# Nanobody mutants against the RNA methyltransferase RsmD

The target is bacterial RsmD, the 16S rRNA (guanine(966)-N(2))-methyltransferase, and the binder is a nanobody; residues are numbered sequentially along each chain shown.

Target sequence: MKILGGRYKGLTIDTSKNILYRPTQTRIRKSIFDILAPFTYSSVLDLYSGSGILGFESASRGAESITFVDNNSASIKMLNRNKTKFDSPEFFVIRKKVFSYLKGLNDNYDLIFADPPYDKLDYSLLINMCIEKLSKNGKLIVEMSNNKFSFKDSIERKYGDTKIVICNQK

Starting nanobody: QVQLQESGGGLVQAGGSLRLSCAVSGITISGRMMYWYRQAPGKQRELVAIIHVAGLTRYADSAKGRFTISRDNTKNTVYLQMDNLKPEDTAVYYCNARNNGDRYWGQGTQVTVSS

In silico complex, binder last:
């Protein structure tokens, strides 16, 4: 997949061999970063990062630090390979369970992405924990299957079988 | 109120060592990213070192292999061990933290390395 905008526009990010994600992810990613414009987010947390495409897009758009959290060793290898394609900003690749990372966190992030791999996750718990870690004017963006889940005071955008849920700091 | 207080600067000969301290009050450093910056006369403030929540560290190219950032969570204090100092390391050194989107700075500590 290619970076869509910013300093590294056109840079190729290595992704999964699963072709089914590429067309949908590009459209969703474009929509996410249109919603985030003008991009003013300095610290970014990318949970369940996979290839890190959202974190790397944020880096291209001017984020100053990106933290990736994923428990999958193949994802960690891919993140470490992809981060070498950037001169800046600072990238931190953390192999850890997402809830364990969040429990130990006393810091704040301007922007948090979460794309958990399974629909069985307690999305309300995840969202509540992430909202507590947002800085002022920060945003949380959660990608999930297009299902009946809803969260109070959130905004939804639907893209076929996928939706994003957008939450602000309370 | 968040306050950061740097100390440990001074005059040292090239090749020498210094350990800077940053005492923090009003926030906990545990579970938080902490930063060291420096500013030489007539230059912009530049990043020197980062210590991440997870204990990972990052260094500017000019500091790699010579400087070590660390923390003591029980003292709520961040450190910068500076070894094999060079005249080009002469600067005011600042500790930095973020809290709820705002950046907080100490007043700085002067490091002067003589040739």
């Amino acid at each position: 997949m290619k970076i869509l905008g910013g300093r590294y526009k056109g840079l190729t990010i290595d992704t999964s061999k699963n072709i089914l994600y590429r067309p949908t992810q590009t459209r969703i990613r474009k929509s996410i970063f249109d919603i985030l414009a003008p991009f003013t987010y300095s610290s970014v947390l990318d949970l369940y990062s996979g290839s890190g495409i959202l974190g790397f897009e944020s880096a291209s758009r001017g984020a100053e630090s990106i933290t990736f959290v994923d428990n999958n060793s193949a994802s960690i290898k891919m993140l470490n390979r992809n981060k070498t394609k950037f001169d800046s900003p600072e990238f931190f690749v953390i192999r850890k369970k997402v809830f364990s990372y969040l429990k130990g966190l006393n810091d704040n992030y301007d922007l948090i992405f979460a794309d958990p791999p399974y629909d069985k996750l307690d999305y309300s718990l995840l969202i509540n924990m992430c909202i507590e870690k947002l800085s002022k004017n920060g945003k949380l963006i959660v990608e999930m299957s297009n299902n009946k889940f809803s969260f109070k005071d959130s905004i939804e955008r639907k893209y076929g079988d996928t939706k994003i849920v957008i939450c602000n700091q309370k | 109120q968040v306050q950061l207080q740097e100390s440990g600067g001074g005059l040292v000969q090239a090749g020498g060592s210094l350990r800077l301290s940053c005492a923090v009050s009003g926030i906990t450093i545990s579970g938080r990213m902490m930063y060291w910056y420096r500013q030489a006369p007539g230059k912009q403030r530049e990043l020197v070192a980062i210590i991440h929540v997870a204990g990972l560290t990052r260094y500017a190219d000019s500091a790699k292999g010579r400087f070590t950032i660390s923390r003591d969570n029980t003292k709520n204090t961040v450190y910068l061990q500076m070894d094999n100092l060079k005249p080009e390391d002469t600067a005011v050194y600042y500790c930095n933290a973020r809290n709820n989107g705002d950046r907080y700075w100490g007043q700085g500590t002067q490091v002067t390395v003589s040739s």

All structures and binding effects described here are computed predictions, and none has been measured.

1. The first mutant carries R32N in CDR1 and is expected to be a much weaker binder than the starting design, which stays the best design so far. In that design, the R32 side chain hydrogen-bonds to the backbone of target N106, lies against D107 and forms a salt bridge with it. For N32 the model finds no trustworthy placement. Asparagine is shorter and uncharged, so it cannot replace the salt bridge, which probably explains much of the loss.

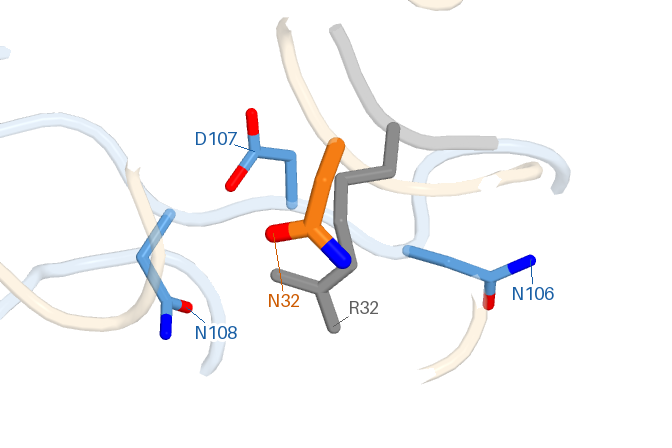
R32N in close-up, with the old side chain in gray, the new one in orange and target residues N106, D107 and N108 in blue. Only one of the repeated predictions is pictured each time, with dashes for its possible hydrogen bonds; some don't hold up in repeat predictions, and the text doesn't count them.

2. The next mutant combines S30D and G31A, neighbors in CDR1. Predicted binding is stronger, and both mutations are carried forward. Residue 30 hydrogen-bonds to target N106 through its own backbone before and after. Residue 31 keeps its backbone-to-backbone hydrogen bonds with N106 and D107, and the new alanine methyl also rests on N106. In CDR2, V53 gains contact with Y101 and D107, while H52 loses its contact with Y101. The small added contact surface of A31 may help, but the two mutations are not separated here.

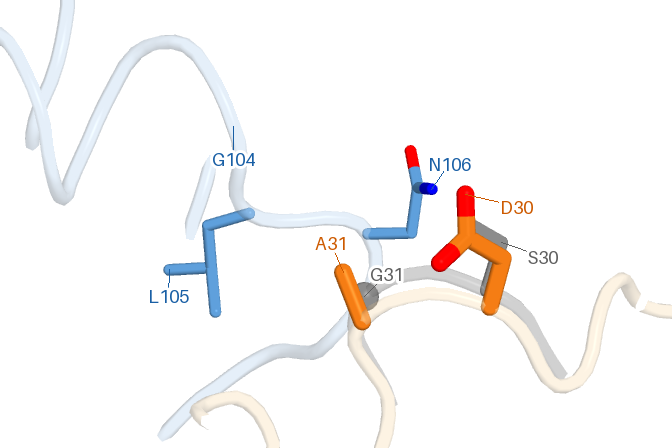
S30D and G31A in close-up, with target residues G104, L105 and N106.

3. L56M and R58F, both in CDR2, are tested together on the best design so far. The modelled interaction gets weaker, so neither is kept. L56 sits against target F92 and I94, and M56 keeps only the F92 contact. R58 forms a salt bridge with E90 and hydrogen-bonds to the backbone of F91, although it also lies near the like-charged K83. F58 still covers E90 and F92 but, having no charge, loses those polar links. That loss is a likely contributor, though the pair cannot be untangled.

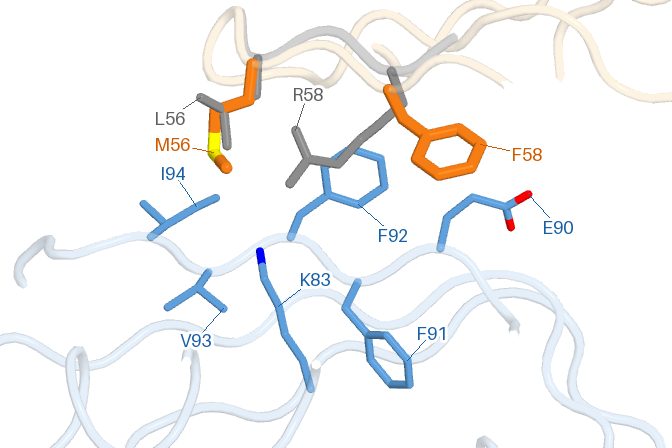
L56M and R58F in close-up, with target residues K83, E90, F91, F92, V93 and I94.

4. D30L changes the aspartate now present in CDR1. This mutant ranks worse than the best design so far, and D30 stays. The backbone hydrogen bond from residue 30 to target N106 survives, so the direct contact is unchanged. The differences appear nearby: R32 no longer forms its salt bridge with D107, and V53 loses contact with Y101. An oily leucine in place of a charged side chain seems to suit this polar edge less well, perhaps through its effect on those neighbors.

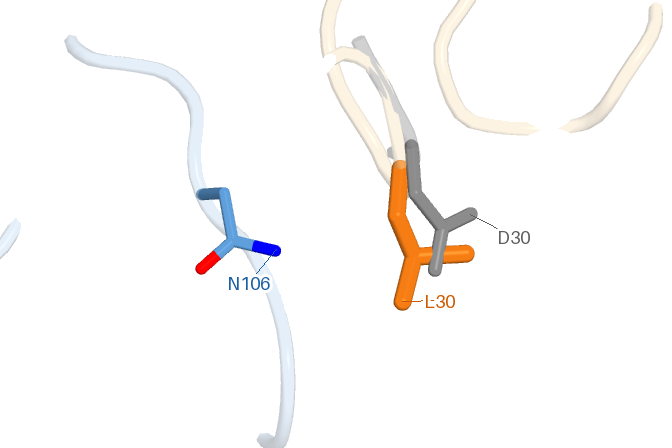
D30L in close-up, with target residue N106.

5. R32K in CDR1 is paired with N100R in CDR3. The result is expected to be a much weaker binder, and the best design so far is unchanged. Before the change, R32 holds N106 and D107 as described above, while N100 hydrogen-bonds to N108 through its own backbone and to the backbone of K136 through its side chain, also touching S135 and K136. Neither new residue is placed reliably. An arginine at position 100 would bring positive charge close to K136, a plausible source of repulsion, but the share due to R32K is unknown.

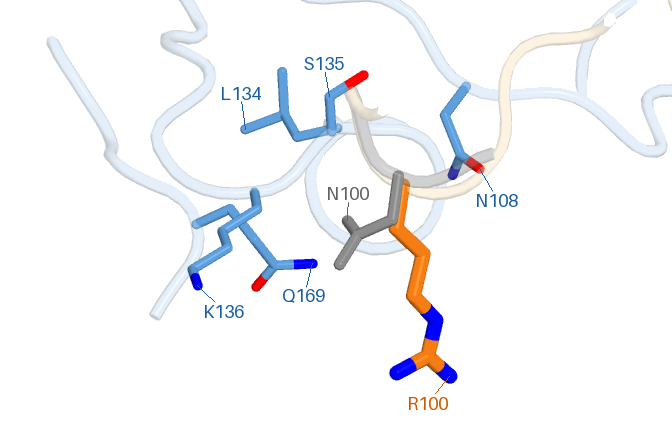
N100R in close-up, with target residues N108, L134, S135, K136 and Q169.

6. R98I and N99G alter adjacent CDR3 positions. Predicted binding is much weaker, and both original residues remain. R98 forms a salt bridge with target D110, whereas N99 makes only marginal contact with N108. The model gives no dependable position for either replacement. Isoleucine has no charge with which to pair with D110, so R98I is a reasonable suspect, although the double mutant does not prove it.

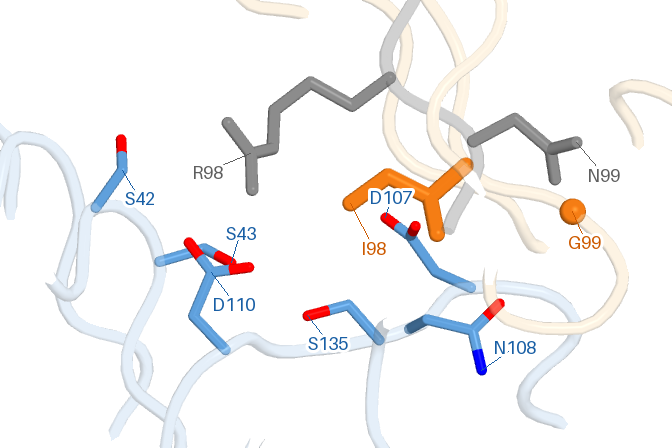
R98I and N99G in close-up, with target residues S42, S43, D107, N108, D110 and S135.

7. R58K is a conservative swap in CDR2. It ranks about level with the best design so far, which is retained. K58 keeps the salt bridge with target E90, the hydrogen bond to the backbone of F91 and the contact with F92, and it still sits near the like-charged K83. Only the packing against E90 is lost. Since lysine is also long and positively charged, it probably does nearly the same job as arginine here.

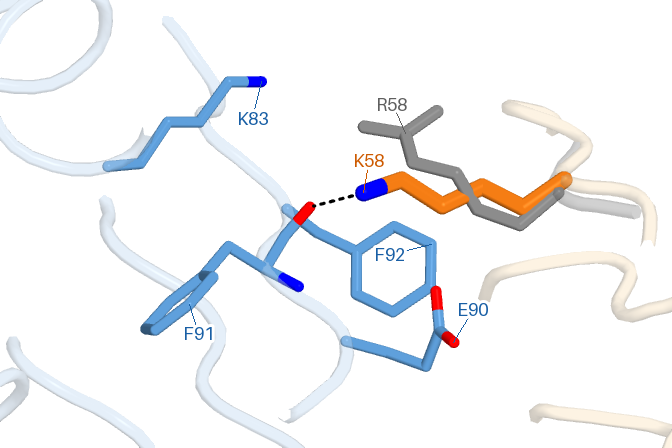
R58K in close-up, with target residues K83, E90, F91 and F92.

8. A31V enlarges the side chain at position 31 in CDR1. The mutant is expected to be a much weaker binder, and alanine is kept. A31 touches N106 and shares backbone hydrogen bonds with N106 and D107. With V31, the model no longer offers a convincing arrangement at this position. The extra bulk of valine may be too much for a spot where the backbone lies so close to the target.

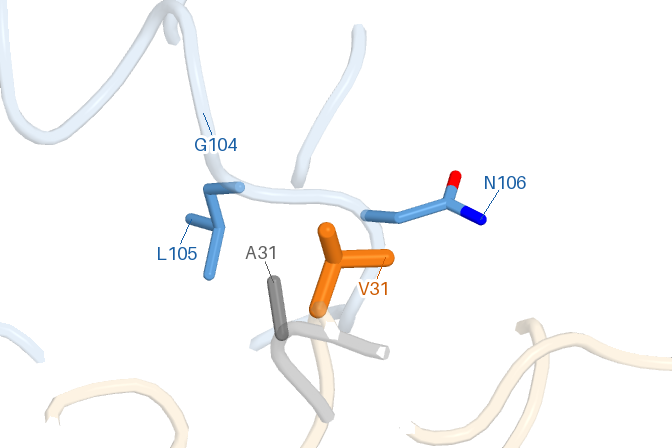
A31V in close-up, with target residues G104, L105 and N106.

9. R32A in CDR1 is combined with R103L in CDR3. The modelled interaction becomes far weaker, and neither mutation is adopted. R32 bonds to the backbone of N106 and pairs with D107, while R103 forms a salt bridge with target E64. Neither alanine nor leucine carries a charge, so neither can restore these pairings, and both new residues lack a reliable pose. The loss of charge is a sensible explanation, but the cost cannot be divided between the two sites.

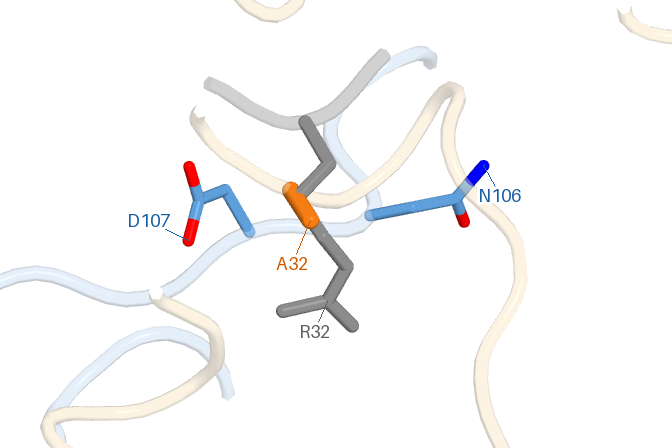
R32A in close-up, laid onto the earlier design's pose, with target residues N106 and D107.

10. A54V in CDR2 joins N100D in CDR3. This mutant ranks better, so V54 and D100 enter the best design so far. A54 makes only slight contact with I94, whereas V54 packs against both I94 and Y101. D100 keeps the backbone hydrogen bond to N108, the side-chain hydrogen bond to the backbone of K136 and the packing on K136, but loses contact with S135. Elsewhere, H52 moves its packing from T67 to Y101, and V53 leaves D107. Valine's larger nonpolar surface and aspartate's negative charge near K136 could each help; the test does not say which matters more.

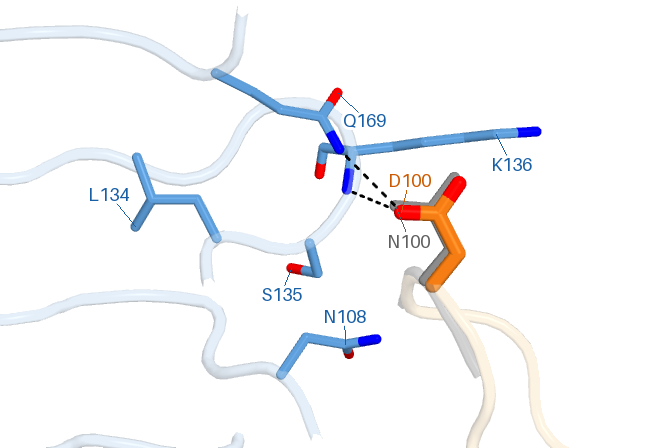
N100D in close-up, with target residues N108, L134, S135, K136 and Q169.

11. T28Y in CDR1 and G101S in CDR3 are introduced together. Predicted binding falls sharply, and the best design so far stands. T28 rests on target N106, while G101 lies at the margin of N108, D110 and S135. No credible placement emerges for Y28 or S101. Both replacements are larger than the originals, so crowding is possible, but the contacts do not show which one does the damage.

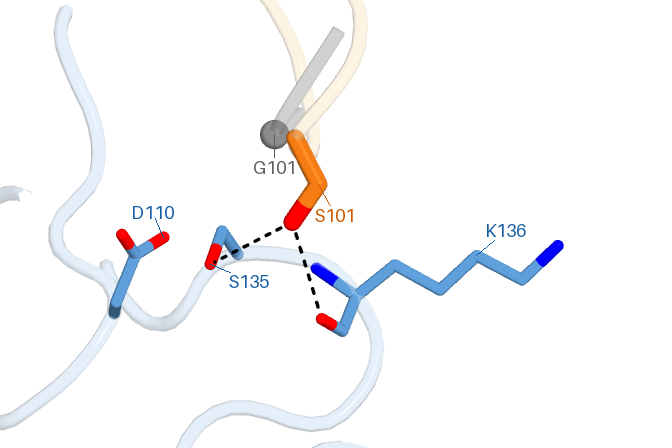
G101S in close-up, with target residues D110, S135 and K136.

12. T28D and V53Y place new side chains in CDR1 and CDR2. The pair is expected to bind much more weakly and is not carried forward. T28 touches N106, and V53 packs on Y101 and L105. The model is unsure where either D28 or Y53 would sit. Tyrosine is much bulkier than valine and may not fit the same space, but T28D could be equally responsible.

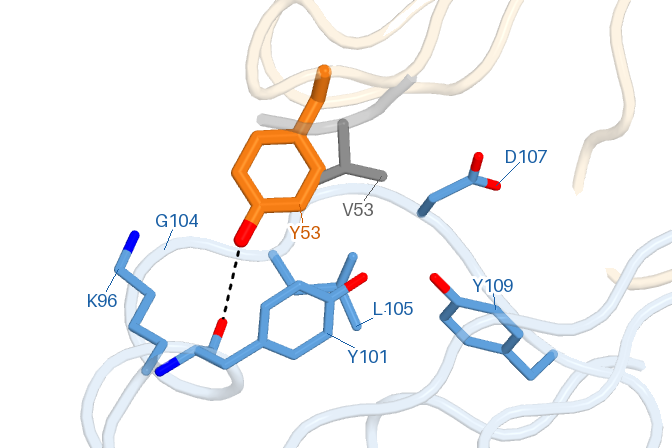
V53Y in close-up, with target residues K96, Y101, G104, L105, D107 and Y109.

13. L56R, a single mutation in CDR2, gives a weaker predicted binder, so leucine remains. L56 packs on target F92. R56 instead hydrogen-bonds to the backbone of V93 and lies against I94, and H52 loses its contact with Y101. The new hydrogen bond does not appear to compensate. A likely reason is that a charged side chain suits this largely nonpolar patch less well than leucine does.

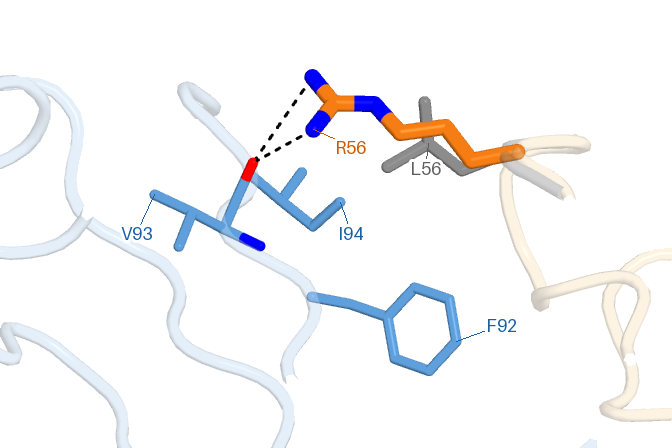
L56R in close-up, with target residues F92, V93 and I94.

14. L56F in CDR2 is tested with D100E in CDR3. The mutant ranks far worse, and both L56 and D100 are retained. F56 shifts its packing from F92 to I94. E100 preserves the hydrogen bonds to N108 and to the backbone of K136 and gains one to Q169, but it no longer packs on K136. These changes look modest beside so large a predicted loss, so the contacts do not fully explain it.

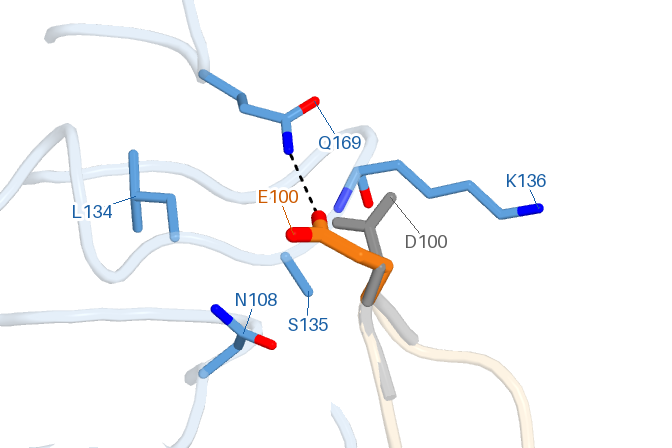
D100E in close-up, with target residues N108, L134, S135, K136 and Q169.

15. R32S in CDR1 is paired with R98N in CDR3. Much weaker binding is predicted, leaving the best design so far in place. The original arginines form salt bridges with D107 and D110, respectively, and R32 also holds the backbone of N106. Serine and asparagine are polar but uncharged, and neither receives a confident position. Losing positive charge opposite two target aspartates probably hurts, though the separate contributions stay unknown.

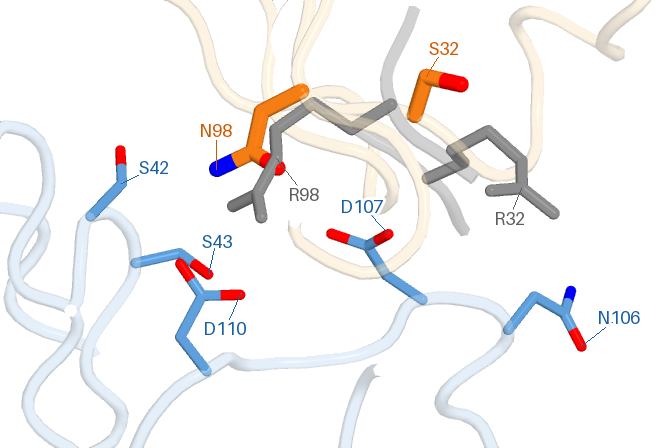
R32S and R98N in close-up, with target residues S42, S43, N106, D107 and D110.

16. V53P replaces valine with proline in CDR2. The modelled interaction gets stronger, and P53 joins the best design so far. V53 packs on Y101 and L105; P53 keeps only L105, while A31 in CDR1 gains contact with that same leucine. Proline is still compact and nonpolar, which suits L105, but the contacts alone do not clearly explain the improvement.

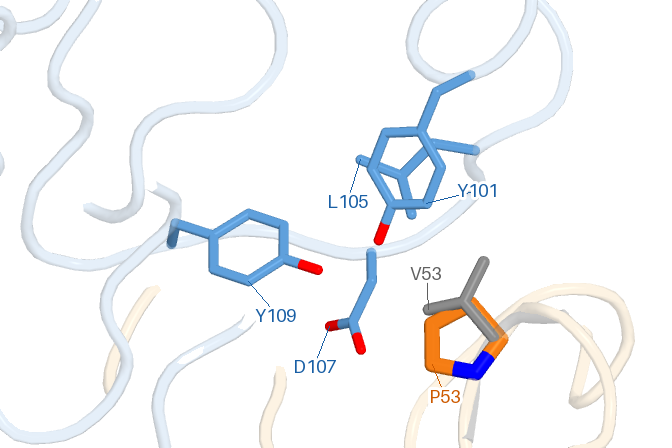
V53P in close-up, with target residues Y101, L105, D107 and Y109.

17. N99D adds a negative charge in CDR3. It ranks worse than the best design so far, and N99 is kept. Both the asparagine and the aspartate only graze target N108, so the listed contacts give no reason for the drop.

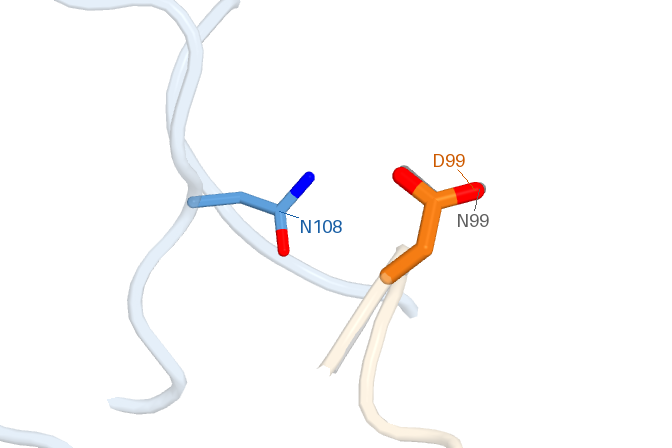
N99D in close-up, with target residue N108.

The best design overall is the one reached with V53P. It carries S30D, G31A, V53P, A54V and N100D, and is predicted to bind far more strongly than the starting nanobody.

Final nanobody: QVQLQESGGGLVQAGGSLRLSCAVSGITIDARMMYWYRQAPGKQRELVAIIHPVGLTRYADSAKGRFTISRDNTKNTVYLQMDNLKPEDTAVYYCNARNDGDRYWGQGTQVTVSS

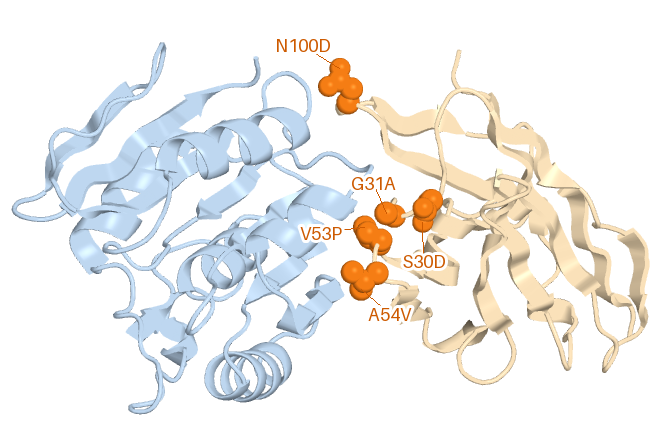
The whole final complex, with the target in pale blue, the binder in pale orange and the side chains that differ from the start as orange spheres.

What this target wants from a binder

The predictions favor a nanobody that meets the acidic and polar loop around N106, D107 and D110 with well-placed positive charge. Arginine at position 32 is the clearest case: asparagine alone is much worse, and lysine, alanine and serine all fail in combinations. R98 and R103 also look worth keeping, but their replacements were only tested alongside other mutations. Beside them, position 31 favors a small residue. Alanine arrived in an improved pair, while valine alone is far worse. At position 30, aspartate is preferred to leucine.

CDR2 should offer compact nonpolar side chains to F92, I94, Y101 and L105. Leucine suits position 56 better than arginine, and methionine and phenylalanine did not help in their pairs. Proline is favored over valine at 53, and valine at 54 came with a gain. Position 58 seems to need a long, positively charged side chain, with arginine and lysine nearly equivalent.

Near K136, aspartate at 100 is a promising choice, though its benefit was never isolated; arginine and glutamate there both appeared in much weaker pairs. The predictions advise against removing the arginines that face acidic residues, adding bulk at position 31, or placing a negative charge at position 99.